# Reshaping a nanobody against a DjlA N-terminal domain protein

The starting design is a 124-residue nanobody with no reliably modelled position on its target, a co-chaperone DjlA N-terminal domain-containing protein from Bacteroidota. All structures and binding effects here are computed, not measured.

Target: MKTKNLEKAQFEAVEKKAIYVMAHEVVMADGTVHPGELEAMRQLQEDIDMDNDLINEAKNTTVDEALVSLHNMTFPKKKVLAQILENMAISDKHLHEKEMQLIIQTFKNIGIGEETE

Starting nanobody: QVQLVESGGGLVQPGGSLRLSCVASGFTFSSDSVFFIGWFRQAPGKEREGLSLIFLGTGGRTSYSDSVKGRFTISRDNAKNTVYLQMNSLKPEDTAVYYCVAGLLRGSDGNVYWGQGTQVTVSS

Backbone model:
Amino acid sequence: MKTKNLEKAQFEAVEKKAIYVMAHEVVMADGTVHPGELEAMRQLQEDIDMDNDLINEAKNTTVDEALVSLHNMTFPKKKVLAQILENMAISDKHLHEKEMQLIIQTFKNIGIGEETE
Amino acid sequence: QVQLVESGGGLVQPGGSLRLSCVASGFTFSSDSVFFIGWFRQAPGKEREGLSLIFLGTGGRTSYSDSVKGRFTISRDNAKNTVYLQMNSLKPEDTAVYYCVAGLLRGSDGNVYWGQGTQVTVSS
Repeated sequence: MKTKNLEKAQFEAVEKKAIYVMAHEVVMADGTVHPGELEAMRQLQEDIDMDNDLINEAKNTTVDEALVSLHNMTFPKKKVLAQILENMAISDKHLHEKEMQLIIQTFKNIGIGEETE
Repeated sequence: QVQLVESGGGLVQPGGSLRLSCVASGFTFSSDSVFFIGWFRQAPGKEREGLSLIFLGTGGRTSYSDSVKGRFTISRDNAKNTVYLQMNSLKPEDTAVYYCVAGLLRGSDGNVYWGQGTQVTVSS
């Protein structure tokens, strides 16, 4: 399943970079990049309208910087991010333990769940 | 104190069916601290592989690995705090220990909890 139903103009540039960084961390979680994960990353870049300049900037964005940007997002945007990361896990054809652990830790670090309580 | 207990494993012929159950305690599926619950398996000499998850924190969407899509169905009963895996059209390749798994958004020592597993053997 693709993430094409996500509003690609919804995110600010700093948020797009942060999403890219965290998605990249998820696909690298087990140290091996699989072809399905590469395709999922390509689809993500299209879904959030991420151009080559932003991708180059994201390569210089640290995980800690990305987490701050994601934590500062509105709750509706955080829900969209959760859906993005779920879609990446689903599109991988294999459900990886390390990916799921990283996704859960990411949600905890950016306050997802806390805002729904 | 989080605990996941699987049952329903056993010996079955190729083409047969089994239904696994996993009863959760120490948390409830309706809690907003639950992100996912589901099933992994591990065959002898192989890495543990994920089969199906329900993403409870984001609306209850289900996912299946390609190896079981169309043959296995995950479901849940919130009143019984139980998740199920209905396994149809079983093959010898499905022989493995099946583990219930839960991902929680809170917890002091970890984010992912595992059951002890139940053996499924598909053999003539």

Numbering is sequential along each chain, not by antibody convention. Each round changes the template, the best nanobody so far.

## Round 1: L53→V

L53 lies in CDR2, with no dependable contacts. How does predicted binding shift, if at all, with L53→V?

It hardly shifts, so L53 stays. Neither version settles on the target, leaving no contacts to interpret.

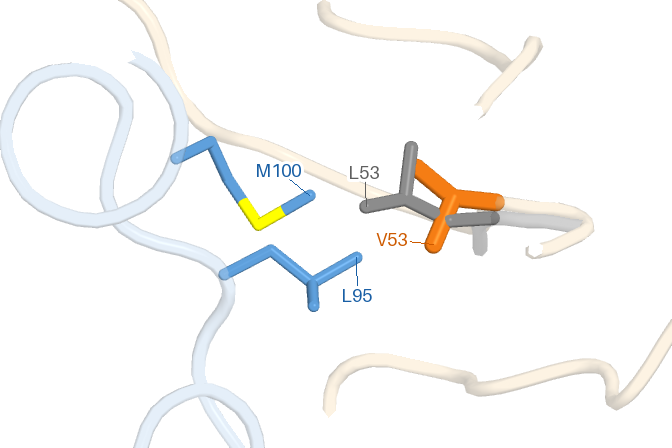
L53→V near target L95 and M100, with the old side chain gray, the new orange and target residues blue. Only one of the repeated predictions is pictured each time, with dashes for its possible hydrogen bonds; some don't hold up in repeat predictions, and the text doesn't count them.

## Round 2: D32→K and F55→L

D32 in CDR1 and F55 in CDR2 have no established partners. D32→K with F55→L: keep or toss?

Either, as predicted binding is about the same. The placement remains uncertain, and the template stands.

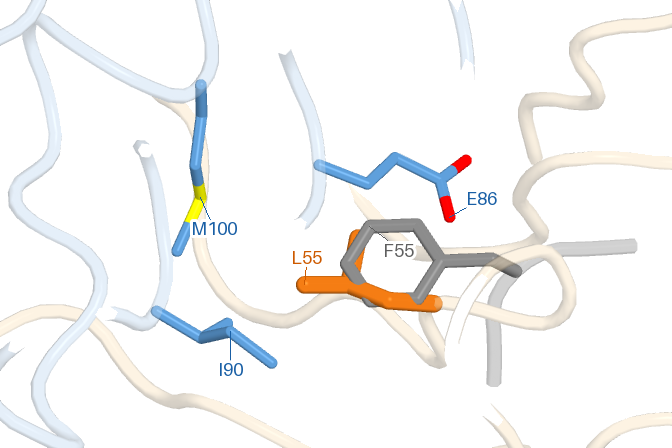
F55→L near target E86, I90 and M100.

## Round 3: V112→L

The contacts of V112, in CDR3, are also unknown. How would binding shift with V112→L?

It is predicted to strengthen greatly, making this the template. The nanobody now adopts a definite pose, with L112 against target Q101. Leucine's extra reach may help seat the loop.

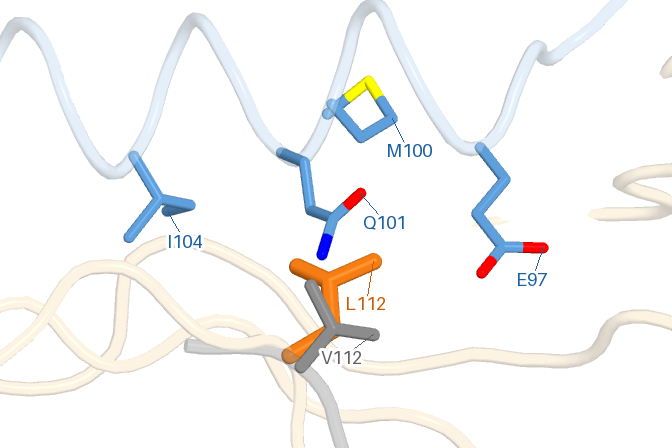
V112→L near target M100, Q101 and I104.

## Round 4: F55→W and L112→R

F55 rests on target E86, I90 and M100, and L112 on target Q101. How does binding respond to F55→W with L112→R?

The prediction drops sharply, so both are discarded. The defined pose disappears, perhaps through tryptophan's bulk, arginine's charge or both.

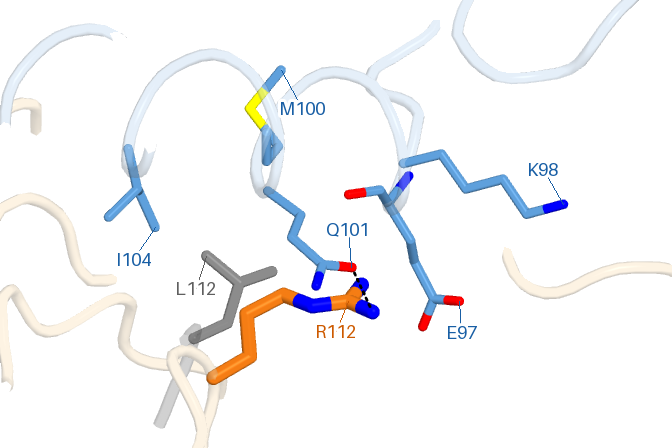
L112→R near target E97, M100 and Q101.

## Round 5: L105→V and S108→G

In CDR3, L105 meets target I104, F107 and I112, while S108 has no lasting partner. L105→V with S108→G: keep or toss?

Keep; predicted binding improves, and both join the template. V105 leans on target K108, which G108 grazes, while binder T58 leaves target A82. Smaller residues may let the loop settle, though neither change is tested alone.

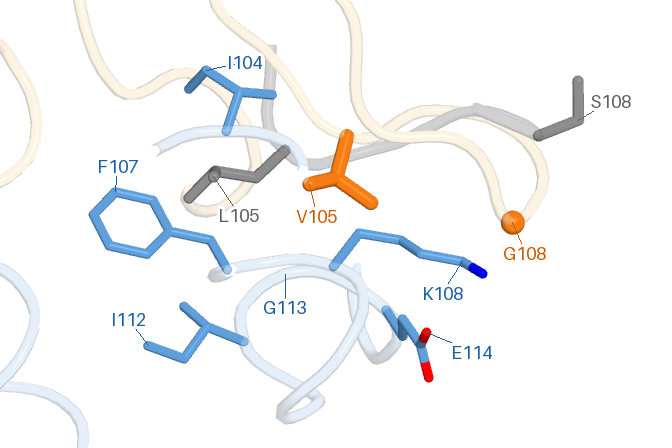
L105→V and S108→G near target I104, F107 and K108.

## Round 6: L112→W

L112 now lies against target M100 and Q101. What would L112→W do to binding?

It is expected to weaken, so leucine stays. W112 keeps both partners, and binder G57 gains a backbone hydrogen bond to target K79. These contacts do not explain the loss, though the large ring may fit awkwardly.

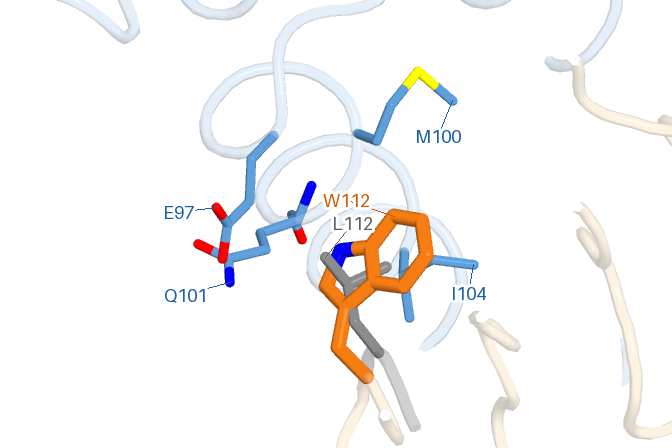
L112→W near target M100 and Q101.

## Round 7: R61→L and N111→Y

R61 in CDR2 hydrogen-bonds to target N87, and N111 in CDR3 brushes target Q101 and I104. Does binding shift with R61→L and N111→Y?

It shifts far downward in the model, and the template stands. L61 only grazes target N87, and Y111 target I104. Binder T58 also loses its hydrogen bond to target E86. The missing polar links are a plausible cause, but tyrosine may contribute.

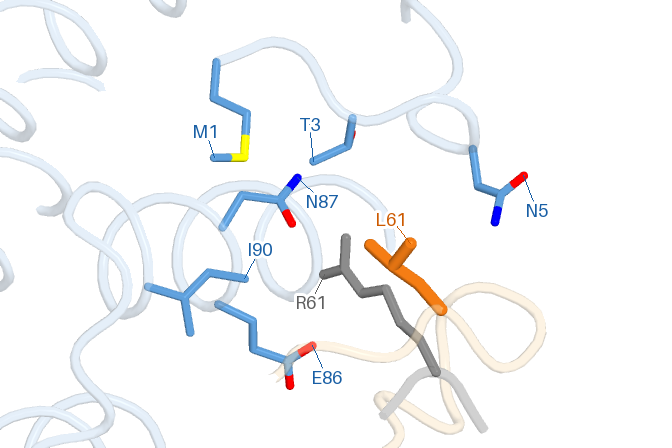
R61→L near target E86, N87 and I90.

## Round 8: L112→V

L112 still contacts target M100 and Q101. L112→V: keep or toss?

Toss; predicted binding worsens. V112 touches target Q101 and I104 but misses M100, and a new backbone hydrogen bond from binder G110 to target Q105 does not compensate. Leucine apparently fits better than either a smaller or a larger nonpolar residue.

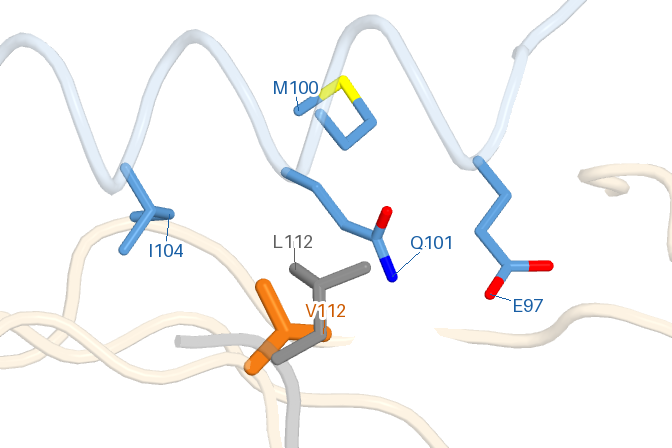
L112→V near target M100, Q101 and I104.

## Round 9: F55→D and R61→K

F55 covers target E86, I90 and M100, and R61 hydrogen-bonds to target N87. How would binding shift with F55→D and R61→K?

It is predicted to weaken, so neither is kept. D55 still meets target E86 and I90 but puts its negative charge beside the glutamate's. K61 scarcely reaches target N87, and binder T58 loses its bond to target E86. Repulsion and lost hydrogen bonds could both matter.

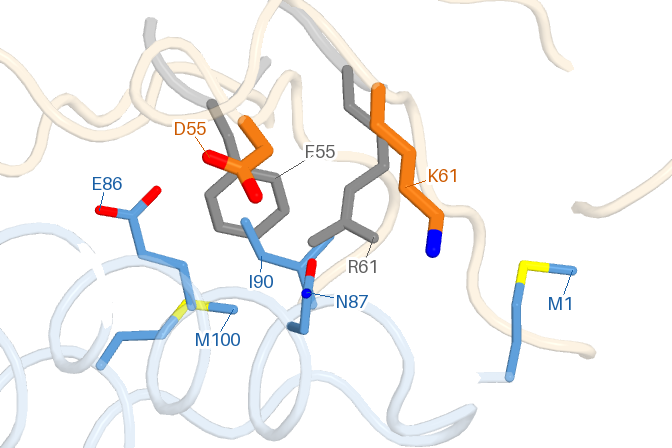
F55→D and R61→K near target E86, N87 and I90.

## Round 10: G108→E

Binder G108 skims target K108. Does G108→E move binding at all?

Not appreciably in the prediction, so glycine remains. E108 also only skims that lysine, forming no salt bridge, while binder T58 regains target A82. The position seems peripheral.

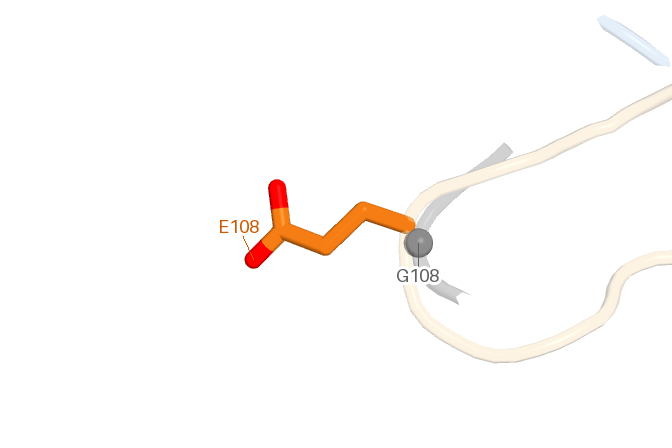
G108→E, with no target residue near enough to draw.

## Round 11: G110→D and L112→R

G110 in CDR3 lightly touches target I104, Q105 and K108, and L112 rests on target M100 and Q101. G110→D with L112→R: keep or toss?

Toss; predicted binding worsens greatly, and no reliable pose remains. Arginine is suspect because round 4 ends similarly, but it is never tested alone.

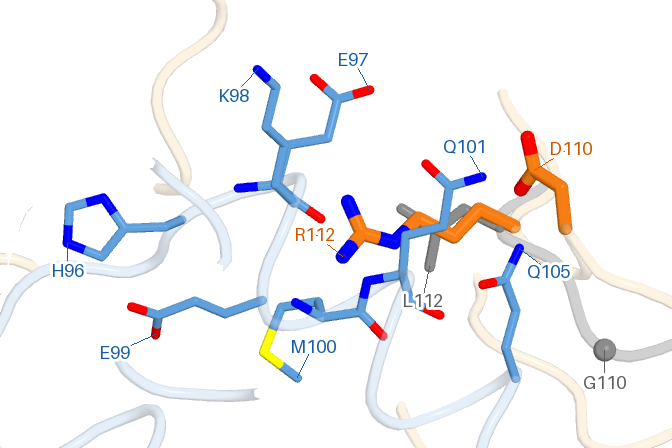
L112→R and G110→D laid onto the earlier design's pose, near target M100, Q101 and Q105.

## Round 12: F36→Y and G110→W

F36 in CDR1 presses on target M100 and I104, while G110 skirts target I104, Q105 and K108. How would binding fare with F36→Y and G110→W?

It is expected to weaken severely, so both are dropped. The placement becomes uncertain again. A hydroxyl on a nonpolar patch could be responsible, as could a bulky ring replacing glycine.

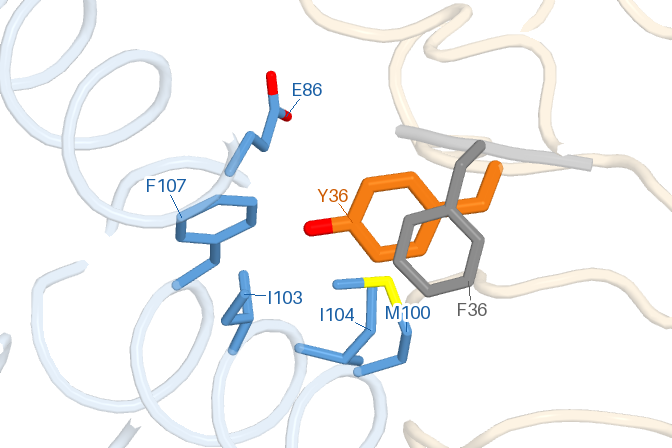
F36→Y near target M100, I103 and I104.

## Round 13: F55→R and N111→Y

F55 sits on target E86, I90 and M100, and N111 grazes target Q101 and I104. How does binding shift, if at all, with F55→R and N111→Y?

It shifts downward in the prediction, and the template stands. R55 keeps target E86 and I90 and hydrogen-bonds to N87, but leaves M100; Y111 brushes target I104. Binder F36 gains target I90 and I103, and binder F40 trades target H96 for M100. Hydrogen bonds from binder T58 to target E86 and binder D66 to target K93 vanish, possibly outweighing the gains.

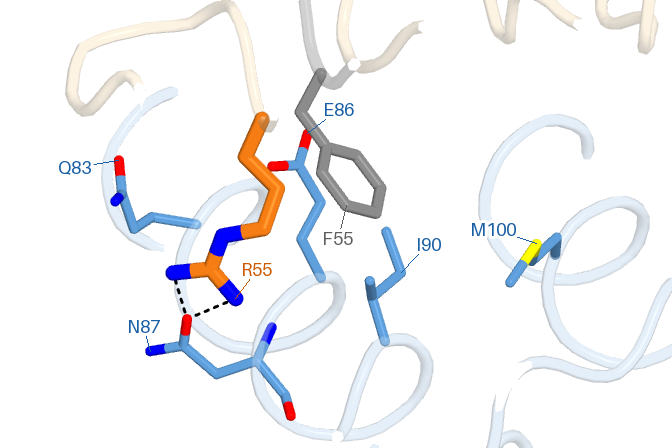
F55→R near target E86, N87 and I90.

## Round 14: D109→W

D109 in CDR3 has only glancing contact with target K108. D109→W: keep or toss?

Toss; modelled binding worsens. W109 touches that lysine just as lightly, so the contacts offer no explanation. Aspartate may provide longer-range attraction.

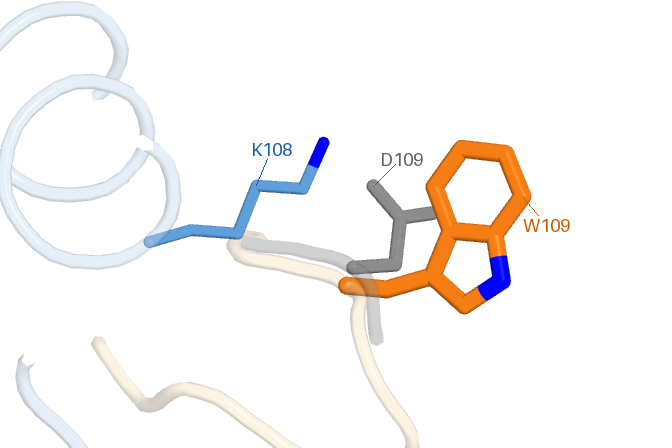
D109→W near target K108.

## Round 15: S33→R

S33 in CDR1 just reaches target G113. How would binding shift with S33→R?

It is predicted to stay about level, so serine remains. R33 forms a salt bridge with target E117, and binder T58 regains target A82. An ion pair at the target's presumably mobile chain end may be worth little.

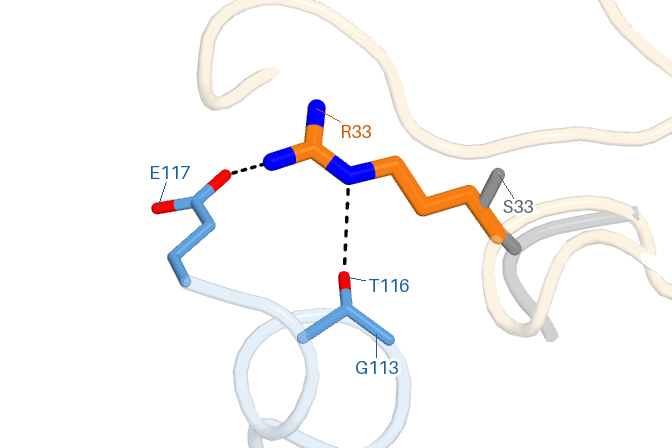
S33→R near target G113, T116 and E117.

## Round 16: G110→A and L112→E

G110 brushes target I104, Q105 and K108, and L112 meets target M100 and Q101. Where does binding go with G110→A and L112→E?

Far downward, by prediction, so neither is kept. A110 nestles against target I104 and K108. E112 hydrogen-bonds to the backbone of target Q101 but approaches target E97. Binder G108 gains a backbone bond to target K108, while binder F40 loses target H96. Repulsion between the glutamates may override the added bonds.

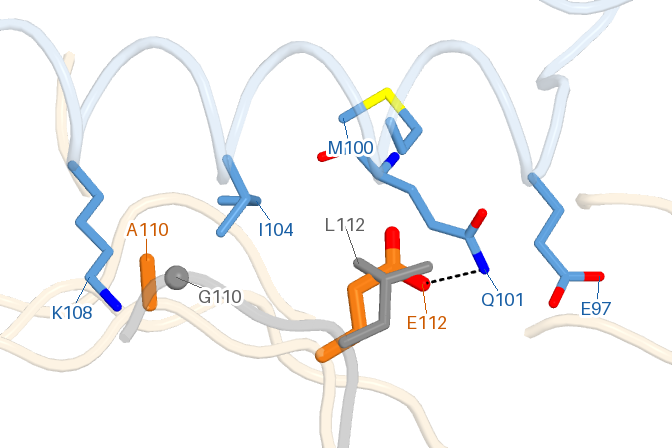
L112→E and G110→A near target E97, Q101, I104 and K108.

## Round 17: F35→M and G57→F

F35 in CDR1 lies on target I104, F107 and I112, while G57 in CDR2 has no consistent partner. F35→M with G57→F: keep or toss?

Keep; predicted binding improves, and both enter the template. M35 retains target I104 and F107, and F57 spans target F75, K79, A82 and I112. Binder T58 regains target A82, and binder G110 bonds through its backbone to target Q105, although binder F55 and L112 leave target M100. The ring probably buries more nonpolar surface, perhaps with methionine making room, but their effects cannot be separated.

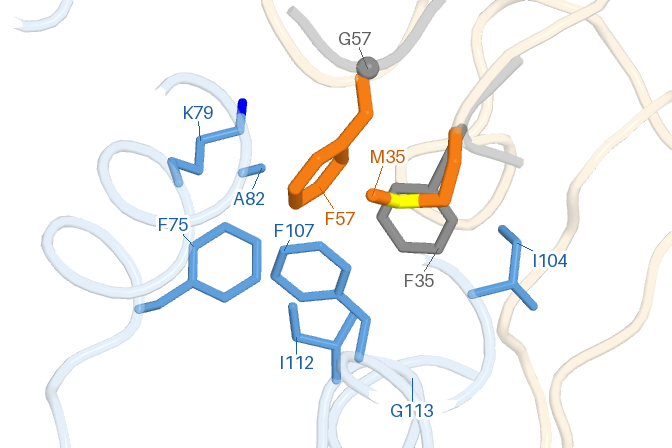
F35→M and G57→F near target F75, K79, A82, F107 and I112.

## Round 18: G108→D and G110→Q

G108 grazes target K108, G113 and E114, and the G110 backbone hydrogen-bonds to target Q105. How would binding shift with G108→D and G110→Q?

It is expected to change little, so the template stands. Both new residues make backbone hydrogen bonds to target K108, and binder N111 engages target Q101, I104 and Q105. Binder F40 loses target H96 and binder V105 loses target I104, so gains and losses may cancel.

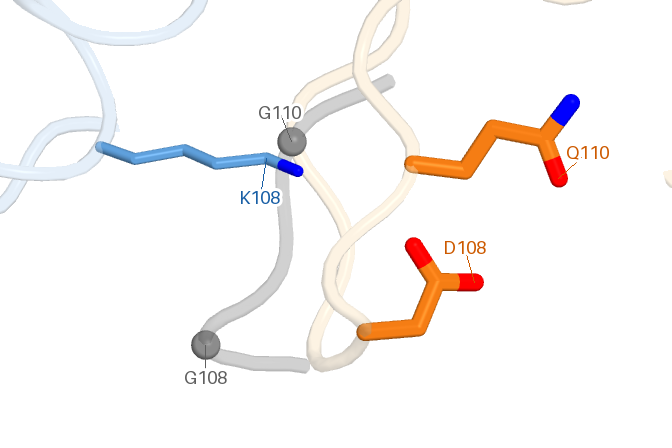
G110→Q and G108→D near target K108, with the old binder laid onto the new pose.

## The resulting design and what the target favors

The best design is the template from round 17, carrying F35→M, G57→F, L105→V, S108→G and V112→L. It has a confidently modelled interface and is predicted to bind far better than the start.

Final nanobody: QVQLVESGGGLVQPGGSLRLSCVASGFTFSSDSVMFIGWFRQAPGKEREGLSLIFLFTGGRTSYSDSVKGRFTISRDNAKNTVYLQMNSLKPEDTAVYYCVAGLVRGGDGNLYWGQGTQVTVSS

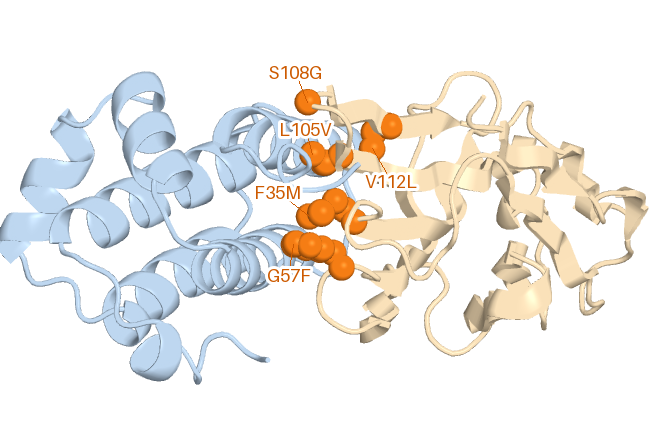
The whole final complex, with the target pale blue, the binder pale orange and side chains that differ from the start as orange spheres.

The predictions favor nonpolar side chains along the target's helices. Binder M35, F36 and V105 gather around target I104, binder L53 meets target L95 and M100, and the rings of binder F55 and F57 cover target I90 and F75 respectively. The clearest single preference is leucine at binder position 112, against target Q101.

Polar contacts complete the interface. Binder T58 and R61 engage target E86, with R61 also bonding to target N87. Framework R48 forms a salt bridge with target E97, which binder F40 and W114 also touch, while binder G50 and D66 pair with the target backbone at L95 and K93.

The predictions disfavor valine or tryptophan at binder position 112 and tryptophan at 109. Paired changes also argue, less certainly, against charge at binder 55 or 112, tyrosine at 36 or 111, and replacing R61. Extra polar contacts from binder 33, 108 or 110 bring no evident gain, so the predictions favor well-fitted nonpolar packing that preserves the hydrogen bonds to target E86 and N87.